User: I'd like to understand a mostly helical surface on a bacterial DUF7660 domain-containing protein, and a nanobody placed over it. Here are the two chains, each numbered simply from its first residue.
Target: MKLHDLLESVTDEQSFLAFVEALREDREIDATAEKASPSSPYGPTQGGWENVTIESFLESACSWAEDTGFGESQNLSDASPWRKFATFLYLGKIYE
Starting nanobody: EVQLVESGGGLVQAGGSLRLSCVASGIDIGGKFMAWYRQPPGNERDWVATIGRYGTNYADSVKGRFTVSRDNAKNTLYLQMNSLEPEDTATYYCWDLEKQIWGQGTLVTVSS

Predicted structure:
């Protein structure tokens, strides 16, 4: 499952909620894999999670928003609010 | 053993409709994150649709034409495909995210 493919198709509440379910499941799969074979504490997990606490996830999402103008510098100005919010959550996974 | 078995594929003219089924055994698909993928001849598998507990999502190329649904009593995932185009020709697979398993696929051929 490529989360990015789902993210780019987010346009409404239904597709947003489906994306959030996918993001949650992605975290669960990653946590299970990390229990079995821990990654270095200095990089992302096996599944590419940079932020694995609620606090770091939220901080990183907000930092991305501040750094990019809520994605304006990444060509999100014309995206639906649903895609912008889904992107915000996705960046909570991958942004440092 | 967990198995997913797709059916309902076939030959259809452009503009036609088909309903694909994916019967699951060894798992209960109720409330699970499930997906449809397709593999056009000579190409990679492409995501088509997802269904979870709270929502659905579709690739832009199929939005408005395809509908994913499930019947928990029959433990079956469906893909209703309307307004079919030749570009929809592919082998269609269902996929379970939790177990990360694929079905064997069902071939859909759309003639012009």
């Amino acid at each position: 499952m490529k989360l990015h493919d789902l993210l780019e198709s987010v346009t409404d509440e239904q597709s947003f909620l489906a994306f959030v379910e996918a993001l949650r499941e992605d975290r669960e799969i990653d946590a299970t894999a990390e229990k079995a074979s821990p990654s270095s504490p200095y990089g992302p997990t096996q599944g590419g999670w940079e932020n694995v606490t609620i606090e770091s996830f939220l901080e990183s999402a907000c930092s991305w928003a501040e750094d990019t103008g809520f994605g304006e510098s990444q060509n999100l100005s014309d995206a639906s609010p649903w895609r912008k919010f889904a992107t915000f959550l996705y960046l909570g996974k991958i942004y440092e | 053993e967990v198995q997913l078995v797709e059916s309902g594929g076939g030959l259809v003219q452009a503009g036609g409709s088909l309903r694909l089924s994916c019967v699951a055994s060894g798992i209960d698909i109720g409330g699970k994150f499930m997906a449809w993928y397709r593999q056009p001849p000579g190409n990679e598998r492409d995501w088509v649709a997802t269904i979870g507990r709270y929502g659905t999502n579709y690739a832009d190329s199929v939005k408005g034409r395809f509908t994913v649904s499930r019947d928990n009593a029959k433990n079956t995932l469906y893909l209703q495909m309307n307004s079919l185009e030749p570009e929809d020709t592919a082998t269609y697979y269902c996929w379970d995210l939790e177990k990360q398993i694929w079905g064997q696929g069902t071939l859909v051929t759309v003639s012009s």
What does the nanobody cover, and how does it hold on?

Model: It covers helical residues from D5 to I29, plus M1, V10 and T11 in loops. Nonpolar side chains (M1, L6, V10, L17, A18, A22, I29) lie among acidic ones (D5, E8, E21, E25, D26), with R24 adding a positive charge.

On the nanobody, F33 in CDR1 rests against target M1, E21 and A22. In CDR3, W95 meets M1, and L97 meets M1, E25 and I29. CDR2 lies over L6, S15, L17 and E21, with the backbones of R53 and Y54 both hydrogen-bonding to E21. Framework residue W47 covers D5, L6 and S9, while K63 hydrogen-bonds to T11 and the backbone of S9.

Every structure here is modelled, and better or worse reflects predicted interface quality, not affinity measured in a laboratory.

User: Take T50D first. T50 is in CDR2 and touches target L6. What does an acidic side chain do there?

Model: The mutant ranks far worse, so the parent sequence stays as it is. The model no longer settles on a trustworthy placement, so there are no new contacts to read. A likely reason is that aspartate brings a charge to a spot where threonine was touching nonpolar L6.

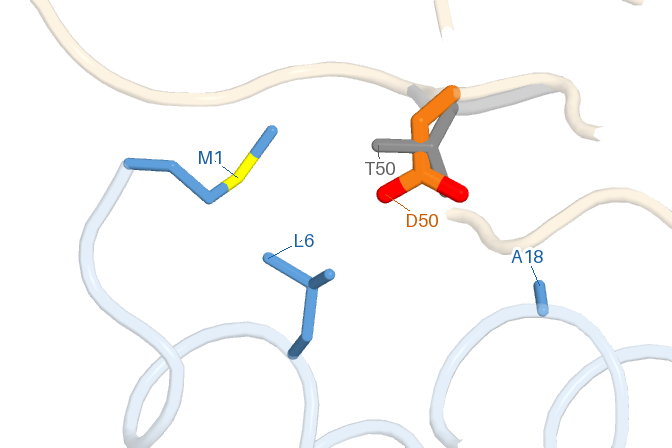
Close-up of T50D laid onto the earlier pose, with the old side chain gray, the new one orange and target residues M1, L6 and A18 blue. These views use one predicted model apiece and draw its polar contacts as dashes; the text follows the consensus of the predictions, so the two can differ.

User: Next is F33D, in CDR1. F33 lies against target M1, E21 and A22. How does the mutant compare with the parent sequence?

Model: Predicted binding is much weaker, and F33 is kept. No reliable position emerges for D33 against the target. Aspartate gives up a large nonpolar surface and puts a negative charge near E21, which probably suits this mixed patch poorly.

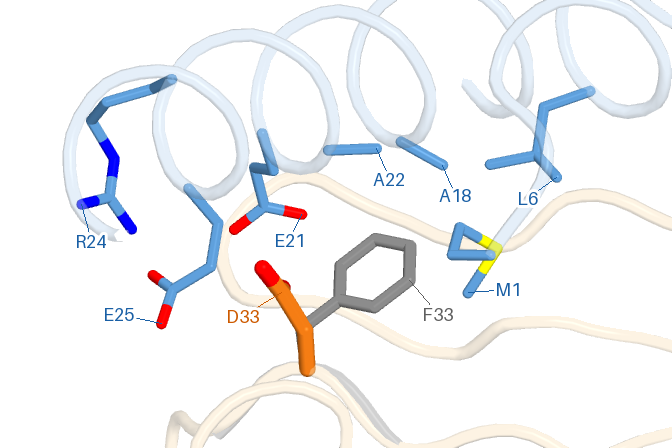
Close-up of F33D laid onto the earlier pose, with target residues M1, L6, A18, E21, A22, R24 and E25.

User: What about A35K, also in CDR1? A35 has no steady contact with the target, so would a longer side chain find one?

Model: The calculation strongly disfavors this mutation, and the parent sequence is unchanged. The modelled complex loses its dependable arrangement, so no contact can be assigned to K35. Lysine is much larger than alanine and charged, and the space here may not accept that.

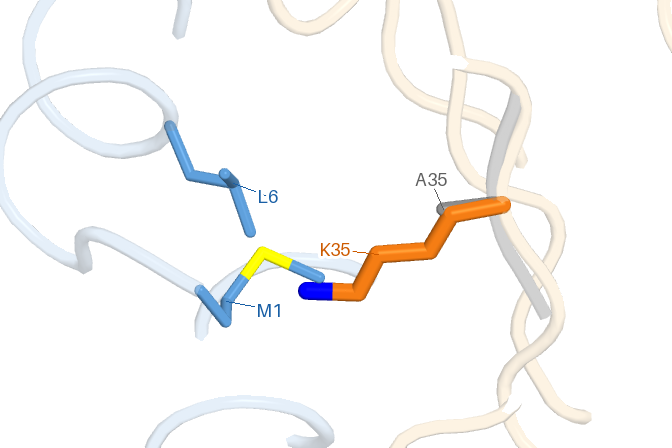
Close-up of A35K laid onto the earlier pose, with target residues M1 and L6.

User: Now N57R in CDR2. The N57 side chain hydrogen-bonds to the backbone of target L6 and also touches S15. What happens with arginine?

Model: The mutant ranks far worse than the parent sequence, which keeps N57. The prediction offers no placement firm enough to show what R57 touches. Arginine is bulkier and carries a positive charge, which may be a poor match for a site beside L6.

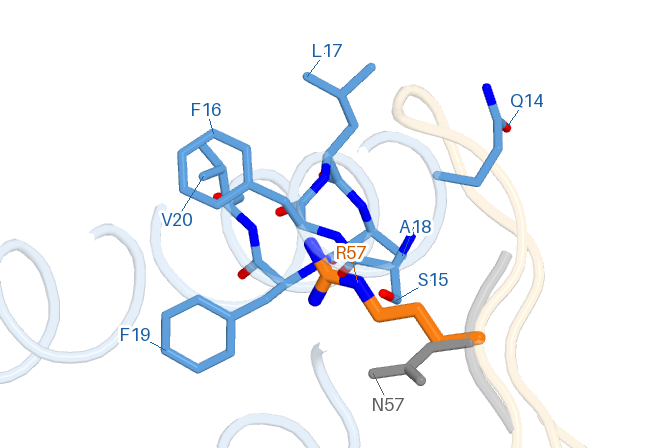
Close-up of N57R laid onto the earlier pose, with target residues Q14, S15, F16, L17, A18, F19 and V20.

User: T56I is nearby in CDR2. T56 and target S15 are joined backbone to backbone. Does the side chain matter?

Model: It appears to: predicted binding is much weaker with isoleucine, and T56 remains. The pairing with S15 can't be confirmed in the mutant, because its pose isn't dependable. Isoleucine is bulkier than threonine and lacks its hydroxyl group, so either size or lost polarity could contribute.

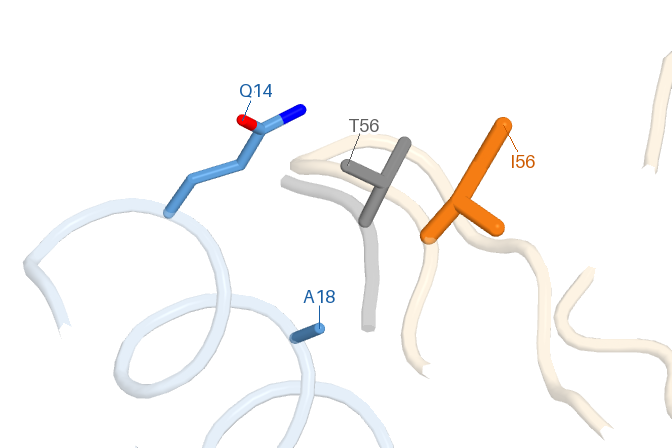
Close-up of T56I, with target residues Q14 and A18.

User: Then consider T56Q, against that same backbone link to S15. This side chain is polar but longer.

Model: This mutant ranks worse as well, though by a smaller margin than T56I, and the parent sequence stands. Again the modelled placement is too uncertain to list contacts for the new residue. Since glutamine is polar, lost polarity alone can't account for both results; extra size is the simpler shared explanation.

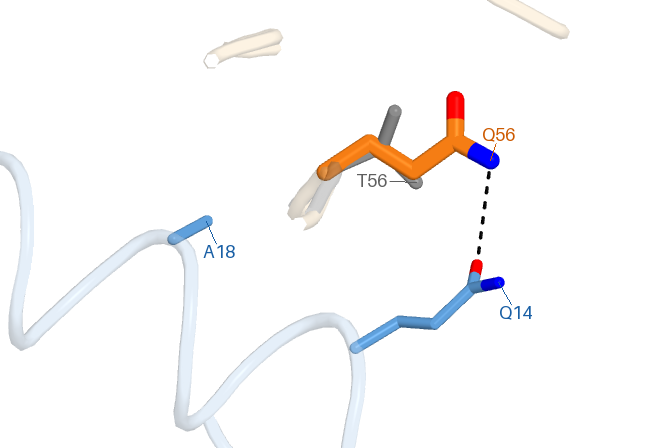
Close-up of T56Q, with target residues Q14 and A18.

User: In CDR3, W95 touches target M1. Could methionine do the same job in W95M?

Model: Not according to the calculation, which strongly disfavors the mutation; W95 stays. The model gives no position for M95 that can be relied on. Methionine is nonpolar too, but it lacks tryptophan's broad aromatic surface, and that may be what is missed.

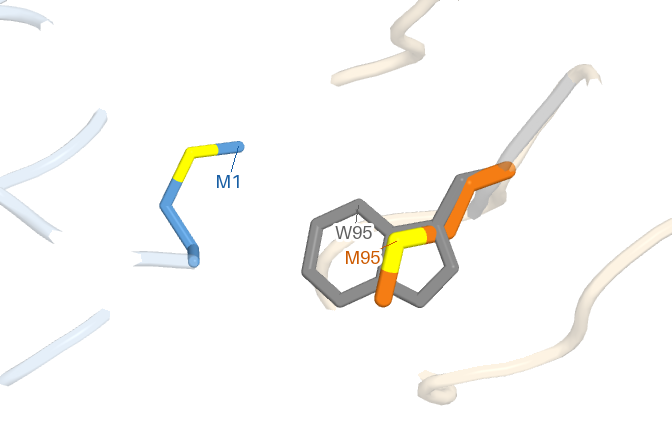
Close-up of W95M laid onto the earlier pose, with target residue M1.

User: Back to CDR1 with F33L. The phenylalanine still touches target M1, E21 and A22. What does leucine change?

Model: The mutant ranks better, so F33L enters the parent sequence. L33 keeps E21 and A22 but gives up M1. Elsewhere, W95 also loses M1, and binder E98 comes close to target E25, a pairing of like charges. The contact list therefore doesn't explain the gain. One possibility is that a smaller nonpolar side chain fits better here.

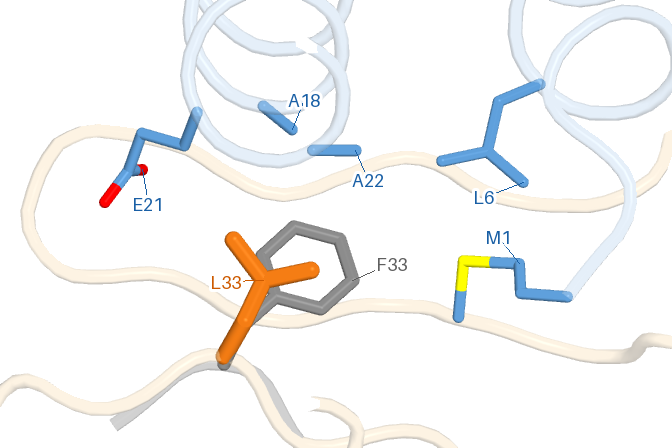
Close-up of F33L, with target residues M1, L6, A18, E21 and A22.

User: With L33 in place, E98 in CDR3 lies against target E25, negative beside negative. Does E98R help?

Model: Predicted binding is much weaker, despite the apparent charge logic, and E98 is retained. R98 forms salt bridges with E25 and E28 and lies against both, but it also comes near R24, another positive charge. That repulsion may offset some of the benefit, though the contacts don't account for so large a drop.

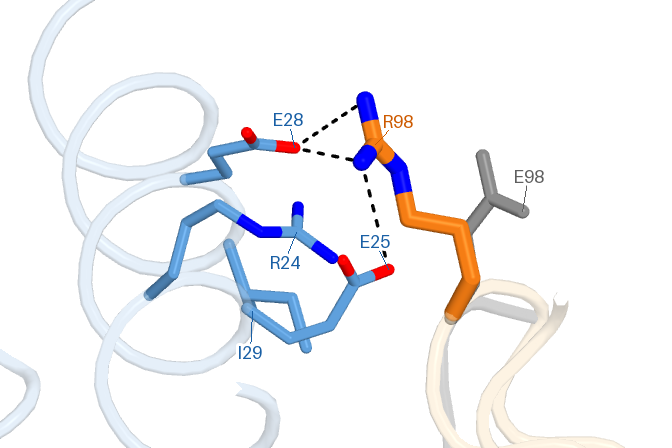
Close-up of E98R, with target residues R24, E25, E28 and I29.

User: Next door in CDR3, L97 touches target M1 and E25 in the current parent sequence. What about L97M?

Model: This mutation is favored by the calculation and joins F33L in the parent sequence. M97 touches M1, A22, E25, D26 and I29, a wider set than leucine reached, and W95 regains its contact with M1. Methionine's longer, flexible nonpolar side chain probably helps it cover more of this surface.

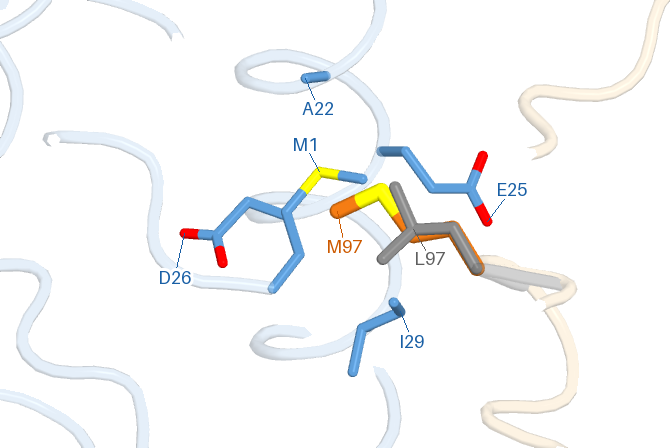
Close-up of L97M, with target residues M1, A22, E25, D26 and I29.

User: A35 returns as A35S. In this parent sequence the alanine only grazes target M1. Is serine any different?

Model: Hardly: the mutant ranks about level with the parent sequence, which keeps A35. S35 has the same marginal contact with M1, while L33 additionally reaches E25. Serine is close to alanine in size, which may be why the position tolerates it.

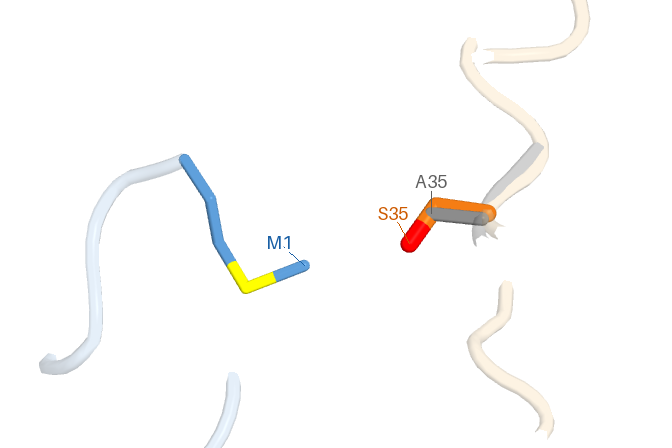
Close-up of A35S, with target residue M1.

User: G52 in CDR2 has only a slight contact with target E21. Would G52Y make more of that position?

Model: Predicted binding is much weaker, and glycine stays. Rather than showing a new aromatic contact, the model loses confidence in how the two proteins fit together. Glycine has no side chain, so a large ring may simply need more room than this spot provides.

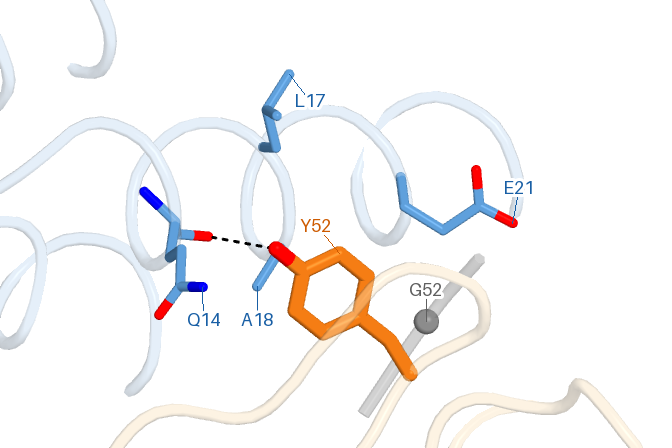
Close-up of G52Y, with target residues Q14, L17, A18 and E21.

User: Try E98R again, now that M97 is its neighbor. E98 is only lightly in contact with target E25 in this parent sequence.

Model: The arginine mutant still ranks worse, though the drop is smaller than before, and E98 is kept. R98 touches E25, forms salt bridges with E25 and E28, and again approaches R24. Q100 loses its contact with I29. The opposing effects of nearby acids and R24 are plausible, but they don't explain why the penalty has shrunk.

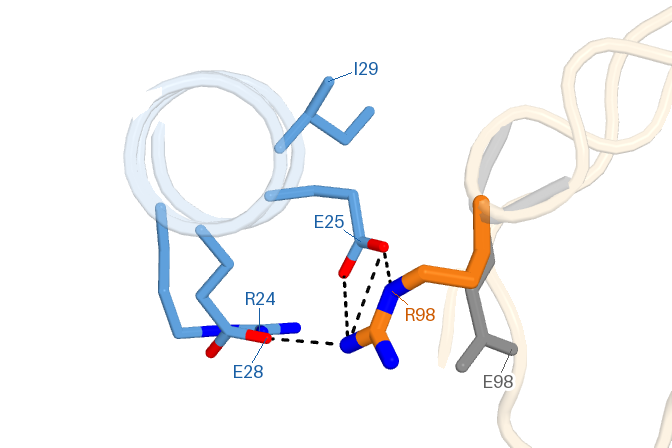
Close-up of E98R in the newer parent, with target residues R24, E25, E28 and I29.

User: At position 57 in CDR2, try N57I. N57 hydrogen-bonds to the backbone of target L6 and touches S9 and S15. Isoleucine would give up that hydrogen bond.

Model: It does, yet the mutant ranks better, and N57I is carried forward with F33L and L97M. I57 touches L6, S9, V10, S15 and A18, and L33 gains E25. The costs are K63's hydrogen bond to the backbone of S9 and Q100's contact with I29. An uncharged, nonpolar side chain likely suits the neighborhood of L6, V10 and A18, consistent with the poor result for arginine.

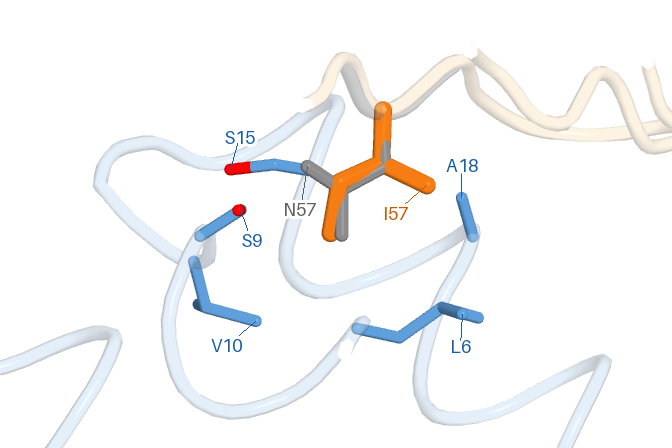
Close-up of N57I, with target residues L6, S9, V10, S15 and A18.

User: Y54 in CDR2 touches target L17 and E21, and its backbone hydrogen-bonds to E21. What becomes of that with Y54P?

Model: The mutation is strongly disfavored by the calculation, so Y54 remains. P54 still touches L17, but both the contact and the hydrogen bond with E21 are gone. Proline is smaller, not aromatic, and limited in its backbone hydrogen bonding, which fits the losses seen.

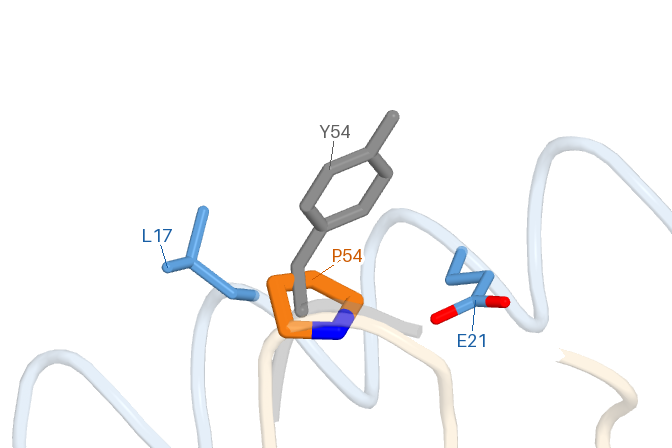
Close-up of Y54P, with target residues L17 and E21.

User: Does I57 alter the answer for E98R? E98 still makes only slight contact with target E25.

Model: This time the mutant ranks about the same as the parent sequence, so E98 stays. R98 again touches E25, bridges to E25 and E28, and nears R24. K63 exchanges its hydrogen bond to T11 for one to the backbone of S9. Attraction and repulsion may roughly balance here, but the contacts don't reveal why the surrounding sequence matters so much.

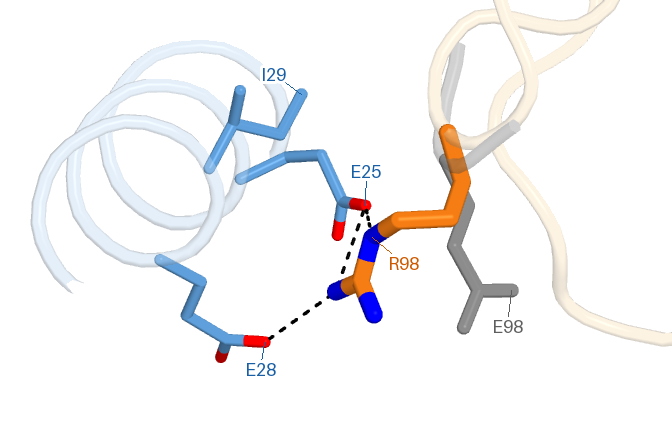
Close-up of E98R in the parent carrying I57, with target residues E25, E28 and I29.

User: And G52K, in CDR2? Glycine barely meets target E21, and lysine would bring a positive charge toward that acid.

Model: The mutant ranks far worse, and the parent sequence keeps G52. No credible placement emerges, so a salt bridge to E21 can't be claimed. As with tyrosine, the added bulk may be the problem, whatever the attraction between opposite charges.

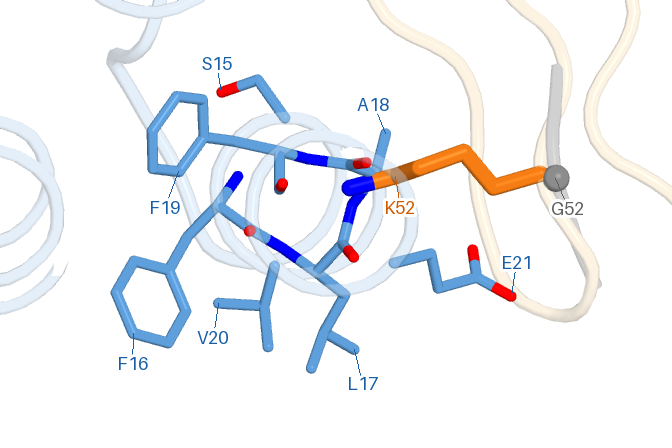
Close-up of G52K laid onto the earlier pose, with target residues S15, F16, L17, A18, F19, V20 and E21.

User: Which sequence is best overall, then?

Model: The best is the starting nanobody with F33L + L97M + N57I. It ranks far better than the start, and its modelled interface is confident, though whether it binds in reality is unknown.
Final nanobody: EVQLVESGGGLVQAGGSLRLSCVASGIDIGGKLMAWYRQPPGNERDWVATIGRYGTIYADSVKGRFTVSRDNAKNTLYLQMNSLEPEDTATYYCWDMEKQIWGQGTLVTVSS

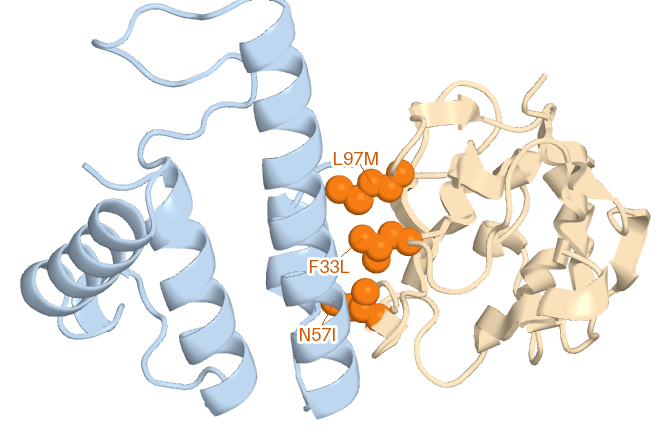
The whole final complex, with the target pale blue, the binder pale orange and the side chains that differ from the start shown as orange spheres.

User: What does this target want from a binder?

Model: The predictions favor nonpolar side chains of suitable size at three binder positions. At 33, leucine is preferred to phenylalanine, and aspartate does badly; L33 lies against target E21, A22 and E25. At 97, methionine is preferred to leucine and spans M1, A22, E25, D26 and I29. At 57, isoleucine is preferred to asparagine, while arginine fares poorly in the original background; I57 covers L6, S9, V10, S15 and A18.

They also favor keeping W95 against M1, and Y54 with its contacts to L17 and E21. T50 is better left uncharged, judging by aspartate alone. T56 is best kept, since both larger replacements weaken predicted binding. W47, R53, Y58 and K63 also contribute contacts, but no mutation tests them here.

Small residues matter where space seems limited. G52 accepts neither tyrosine nor lysine, and A35 tolerates serine but not lysine. Avoid adding bulk at these positions merely to gain contacts.

Finally, treat charge pairing with care. E98R makes salt bridges to E25 and E28 in every background tried, yet its outcome runs from far worse to about even, and never better. With R24 close by, a visible salt bridge isn't enough to predict an improvement.